# Swaps in a minibinder against 3-dehydroquinate dehydratase

Target, 3-dehydroquinate dehydratase from Paracoccaceae: MLGFITCPVRGEADRLIADLAERLLAEGRDVIGMVRADVAPKSDCEMHLRLLPEGDTHTISQDLGRGADACVLDAGALEQVVAQVARALEGASPGTIALFNKFGKQEAAGRGCRDLIAQAISADLTVIVSVPPETRADFDGFTEGFAQQIEPNTDALAAFLDSCAR

Starting minibinder, 76 residues: MKYTPEQRKRGVRFLAKAFFRMLGPSEEQQEVLRAYFEEHPDALSESFREIFRLDRPEKEKVLGKLFDGVRRIRRN

The site centred on the target's helical residues Ala118, Ile121, Ser122 and Phe142, and on Phe146 in a loop. Arg114, Asp115 and Glu144 gave this largely nonpolar patch a charged rim. The binder met it mainly with helices 1 and 3.

All structures and binding outcomes were computed rather than measured, and may be mistaken. Each variant was compared with the baseline, the best design up to that point.

## 1. Tyr3Asn, Phe14Met, Leu15Phe, Phe52Ala

Computed against the starting design, these four swaps were strongly negative for binding. Binder Phe14 and Leu15, on helix 1, had covered target Ala118 and Ile121, with Phe14 also reaching Phe142, Thr143 and Phe146. Binder Tyr3 had rested on target Met1 and Phe146, and binder Phe52 on a patch including target Leu116 and Gln119.

The variant could not be placed reliably. Losing three contacting rings while enlarging the leucine may have spoiled the fit, though no swap could be singled out.

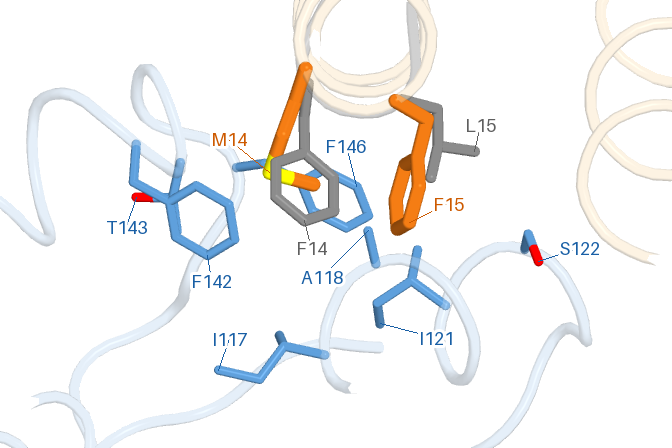
Phe14Met and Leu15Phe overlaid on the earlier pose near target Ala118, Ile121, Phe142 and Phe146, with old side chains gray, new ones orange and target residues blue. These views use one predicted model apiece and draw its polar contacts as dashes; the text goes by what most predictions agree on, which may be fewer bonds.

## 2. Phe19Tyr

In the model, Phe19Tyr appeared to leave the binder better at binding the target, and it entered the baseline. The swap added a hydroxyl to a ring on helix 1. Neither ring made a lasting target contact, so the contacts did not explain the gain.

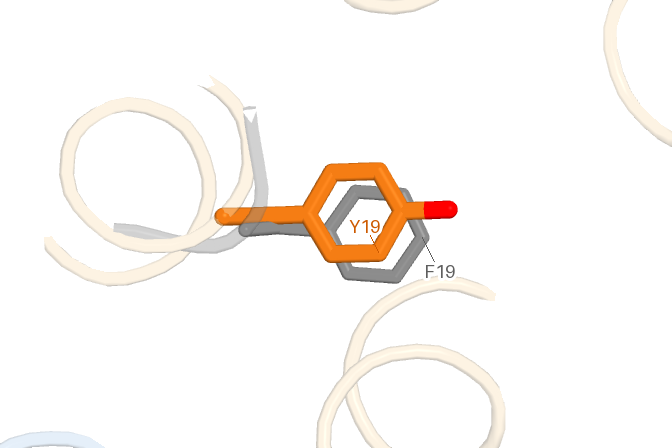
Phe19Tyr, with no target residue close enough to draw.

## 3. Asp55Leu

With Asp55Leu, the predicted interface was worse than the baseline's, and the swap was dropped. This binder loop aspartate had no steady hold on the target, yet leucine left the binding pose uncertain. Aspartate often stabilizes turns, so a change in loop shape was one possible cause.

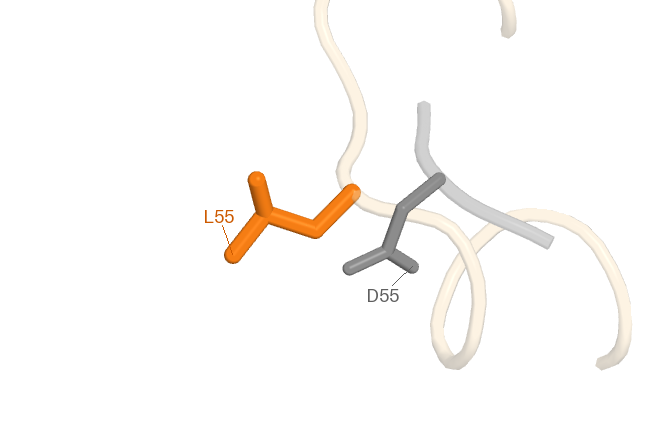
Asp55Leu, with no target residue within drawing range.

## 4. Tyr3Phe, Lys17Asn, Arg21Glu, Phe48Asn

This variant was predicted to bind far worse and was discarded. Binder Lys17 had formed a salt bridge with target Glu144, and binder Arg21 another with target Asp115. Binder Tyr3 had hydrogen-bonded to the backbone of target Met1, while binder Phe48 lay across target Ala118, Gln119 and Ser122.

No dependable pose emerged. Short, neutral asparagines could have cost both the charge pair at position 17 and the packing at 48, but their effects were inseparable from those of the other swaps.

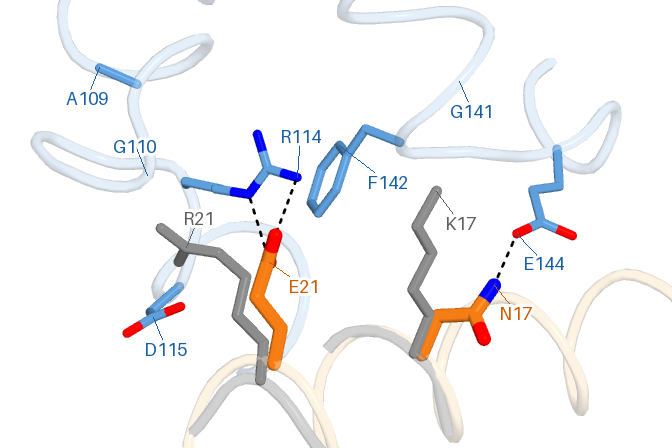
Arg21Glu and Lys17Asn beside target Gly110, Arg114, Asp115, Gly141 and Glu144.

## 5. Gln7Asn, Phe14Asn, Arg49Tyr

When these swaps were applied, predicted binding fell sharply, and the baseline stood. Binder Gln7 had only grazed target Phe146, but binder Phe14 had occupied the nonpolar centre, and binder Arg49 had hydrogen-bonded to the backbone of target Ser122.

The new complex was too uncertain to read. A small amide is a poor substitute for a ring among hydrophobic neighbours, which made Phe14Asn a plausible but unproven contributor.

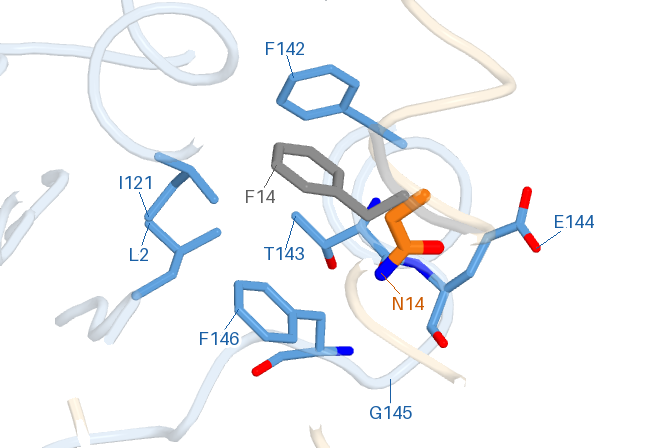
Phe14Asn overlaid on the earlier pose among target Leu2, Ile121, Phe142, Thr143 and Phe146.

## 6. Lys9Arg

Computed against the baseline, Lys9Arg was about flat for binding and was not kept. It preserved a positive charge on helix 1, at a position where neither side chain consistently met the target.

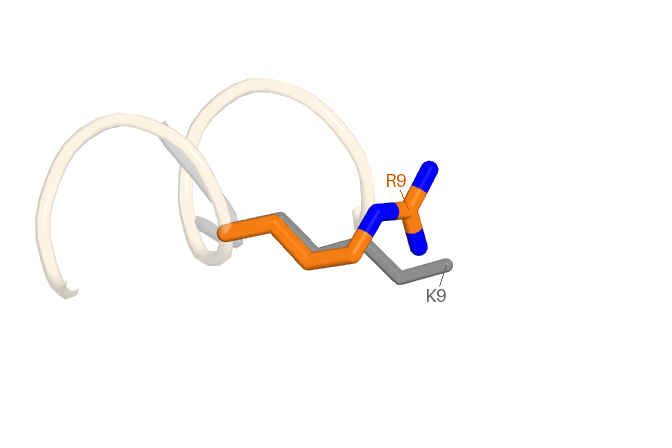
Lys9Arg, with no target residue near enough to show.

## 7. Tyr3Leu, Arg21Glu, Ile51Phe, Arg71Gln

In the model, these swaps appeared to improve binding, and all four were carried forward. Binder Arg21, on helix 1, had paired with target Asp115 and hydrogen-bonded to the Gly110 backbone, but sat near the target's like-charged Arg114. Glu21 reversed the arrangement, bridging to Arg114 while lying close to Asp115.

In its binder loop, Leu3 still touched target Met1 but gave up the backbone hydrogen bond and the Phe146 contact. Binder positions 51 and 71 stayed off the interface. Elsewhere, binder Phe14 gained target Leu2, binder Lys17 lost its bond to target Gly141, and binder Phe52 left target Ala86 and Leu116.

Pairing with Arg114 may have helped, but Arg21Glu was not isolated and had also been part of the much poorer variant 4.

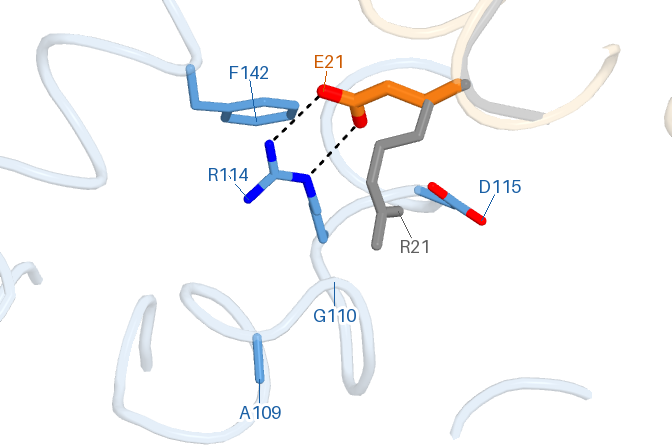
Arg21Glu near target Gly110, Arg114 and Asp115.

## 8. Phe52Trp

The predicted interface for Phe52Trp was roughly equal to the baseline's, so phenylalanine stayed. On binder helix 3, Phe52 had leaned on target Gln119, and tryptophan reached Asp115 as well. Extra ring surface against these polar residues apparently offered little.

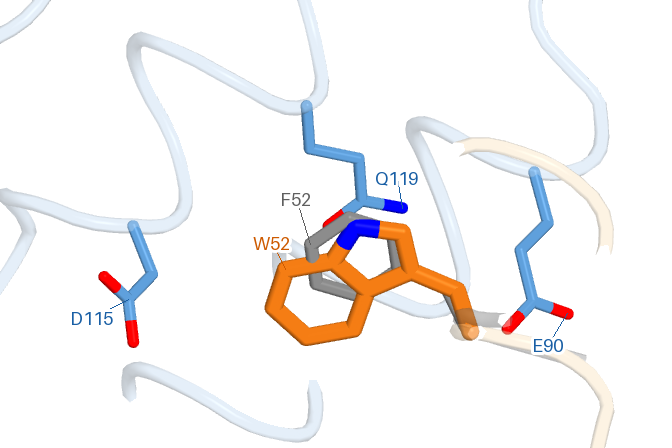
Phe52Trp with target Glu90, Asp115 and Gln119.

## 9. Pro5Glu

The Pro5Glu variant was predicted to bind about equally and was set aside. Neither residue, near the start of binder helix 1, engaged the target steadily, so the added charge had no evident partner there.

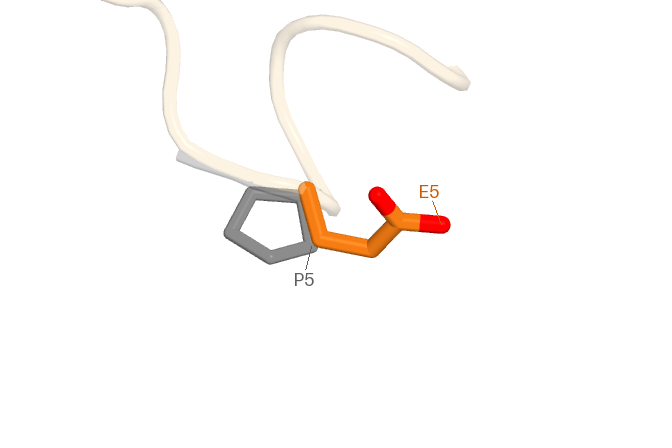
Pro5Glu, with the target too distant to draw.

## 10. Lys17Arg, Phe48Met, Arg53Lys

With these three swaps applied, predicted binding rose greatly, and the variant became the baseline. Binder Lys17 had contacted target Phe142 and formed a salt bridge with Glu144. Arg17 kept both interactions and restored the hydrogen bond to the target's Gly141 backbone, although it came near the target's positive Arg114.

On helix 3, Met48 held target Ser122 but lost Ala118, and Lys53 only brushed target Glu90, as arginine had. The broad guanidinium group of Arg17 can serve a carboxylate and a backbone carbonyl together, an attractive explanation that this combined change could not prove.

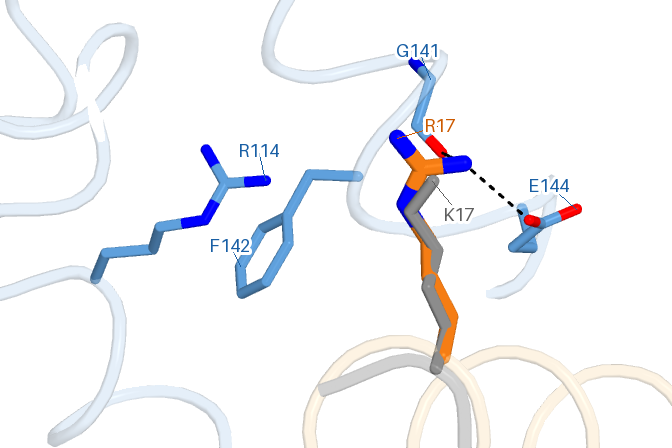
Lys17Arg among target Arg114, Gly141, Phe142 and Glu144.

## 11. Arg8Lys, Arg17Lys, Leu44Pro

The computed outcome of these swaps was strongly negative for binding, and none was retained. Of the binder residues replaced, only Arg17 had steady target contacts, with Gly141, Phe142 and Glu144. The variant had no trustworthy pose. Because earlier designs had docked with Lys17, the reversion seemed an incomplete explanation, and proline may also have disrupted helix 3.

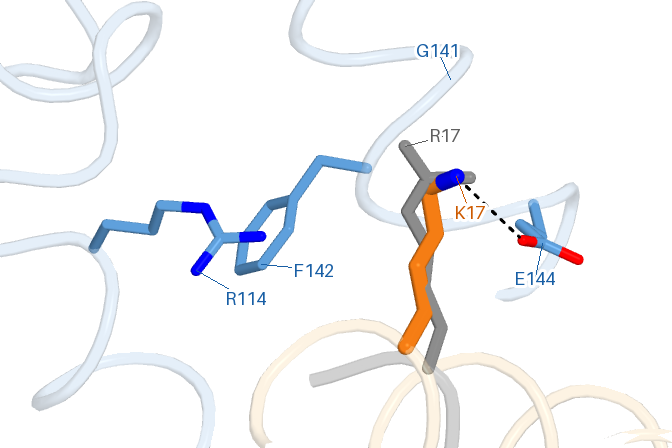
Arg17Lys beside target Arg114, Gly141, Phe142 and Glu144.

## 12. Glu27Pro, Val32Ala, Val62Glu

As modelled, these swaps left the binder worse at binding, and the baseline was unchanged. Positions 27 and 32 on binder helix 2 and position 62 on helix 4 lacked stable target contacts before and after. The interface offered no explanation, though replacing valines or adding proline could have disturbed the binder's own fold.

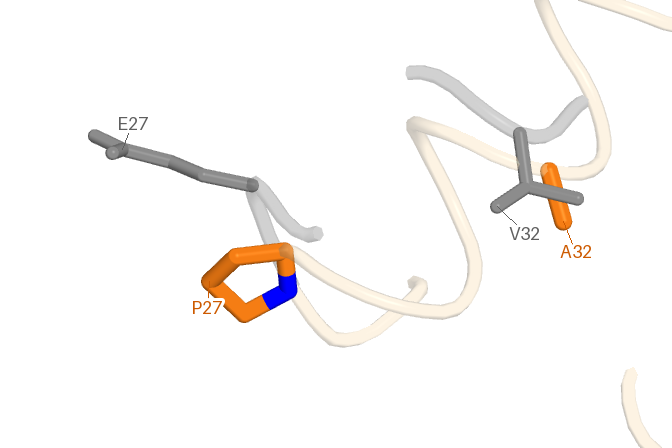
Glu27Pro and Val32Ala, with no target residue close enough to appear.

## 13. Pro5Glu

Tried on the newer baseline, Pro5Glu again gave a predicted interface of about equal quality and was not adopted. Binder position 5 still had no regular contact with the target, as either proline or glutamate.

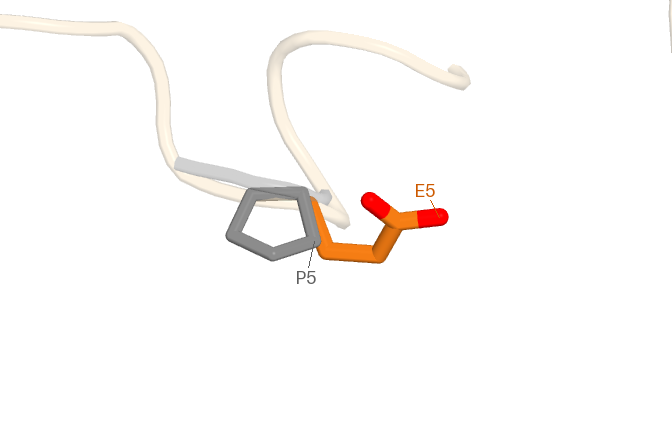
Pro5Glu, with no target residue in drawing range.

## 14. Arg17Lys, Met48Phe, Phe52Leu, Val70Ile

This variant was predicted to bind much worse and was dropped. Binder Lys17 kept target Phe142 and the Glu144 salt bridge but lost the Gly141 hydrogen bond. Binder Phe48 regained target Ala118, binder Leu52 still met target Gln119, and position 70 remained off the interface. The Met1 residues of the two chains came together, while binder Phe14 lost target Leu2.

Two swaps from variant 10 had been undone, which supported their value without separating them from the other changes.

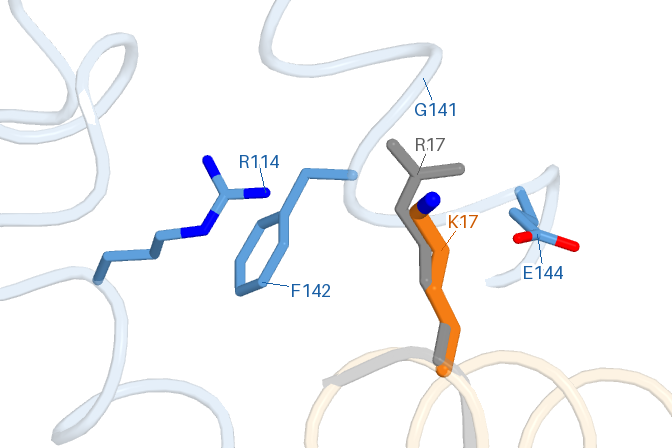
Arg17Lys with target Arg114, Gly141, Phe142 and Glu144.

## 15. Arg17Lys, Val32Ala, Phe67His

Once these swaps were applied, predicted binding dropped steeply, so the baseline held. Binder Lys17 maintained the salt bridge to target Glu144 but lost both Gly141 and Phe142. Binder positions 32 and 67 made no lasting target contact in either form, and the two Met1 residues touched again.

Every variant that reverted Arg17 had fared far worse, suggesting that it supplied more than charge. Here, though, the other swaps might also have weakened the fold.

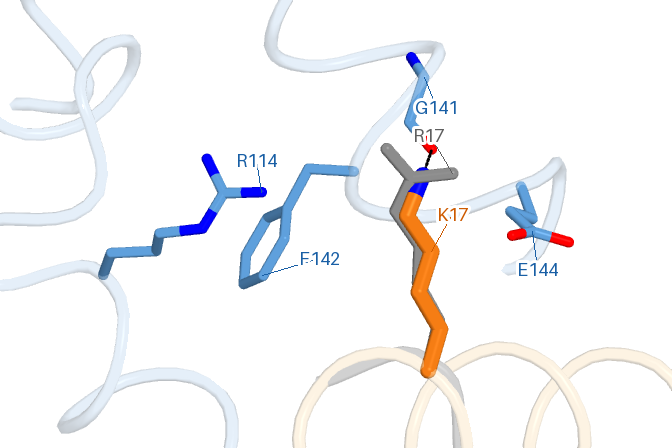
Arg17Lys near target Arg114, Gly141, Phe142 and Glu144.

## 16. Gln7Ile, Gly11Ala, Phe14Met, Ala18Leu

Computed against the baseline, these helix 1 swaps were strongly negative for binding and were rejected. Binder Ile7 and Ala11 settled against target Phe146, which their predecessors had only skimmed. However, binder Met14 lost target Leu2 and Ala118, and Leu18 traded alanine's packing on target Phe142 for glancing contact with Arg114 and Ala118.

Nearby, binder Arg10 shifted from target Gly145 to Glu144, Arg17 exchanged packing on target Phe142 for a backbone hydrogen bond, and binder Met22 left target Asp115. Redistributing bulk along the helix may have seated it less well.

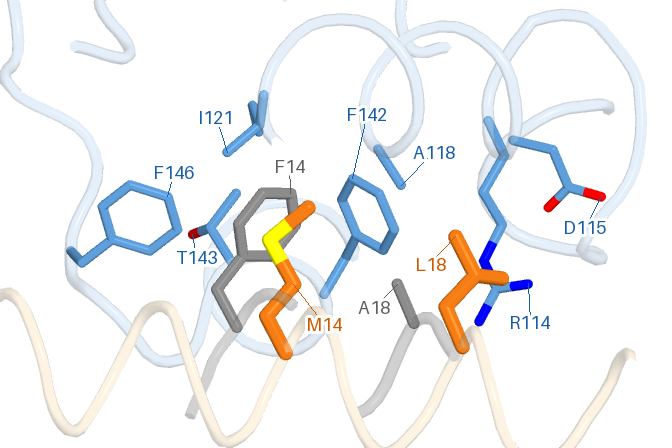
Phe14Met and Ala18Leu among target Arg114, Ala118, Ile121, Phe142 and Phe146.

## The resulting design

Variant 10 was the best overall, with a confidently modelled interface and far better predicted binding than the start. It carried Tyr3Leu, Lys17Arg, Phe19Tyr, Arg21Glu, Phe48Met, Ile51Phe, Arg53Lys and Arg71Gln.

Final sequence: MKLTPEQRKRGVRFLARAYFEMLGPSEEQQEVLRAYFEEHPDALSESMREFFKLDRPEKEKVLGKLFDGVQRIRRN

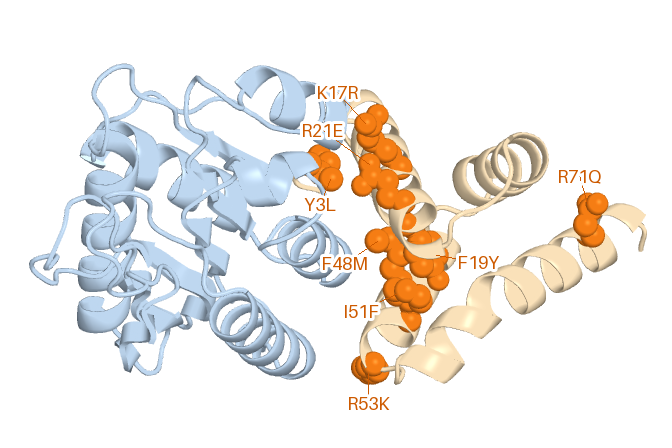
The final complex, with the target pale blue, the binder pale orange and side chains that differ from the start as orange spheres.

## What this target wants from a binder

The predictions favored a hydrophobic face on binder helix 1: aromatic Phe14 among target Leu2, Ala118, Ile121, Phe142 and Phe146, aliphatic Leu15 beside it, and small Ala18 against target Phe142. At the rim, they favored complementary charges, with binder Arg13 and Arg17 pairing with target Glu144, Arg17 also bonding to the Gly141 backbone, and binder Glu21 facing target Arg114.

On helix 3, the favored design set Met48 against target Ser122, used Arg49 to hydrogen-bond to that serine's backbone, and covered target Gln119 with Phe52, where tryptophan did about as well. Away from the contacts, single swaps favored tyrosine over phenylalanine at binder position 19 and aspartate over leucine at 55.

The predictions disfavored combinations that removed the ring at binder position 14, shortened Arg17, enlarged Ala18, or put proline into the supporting helices. Because those swaps came in groups, each is a risk to avoid whose individual cost remained unknown.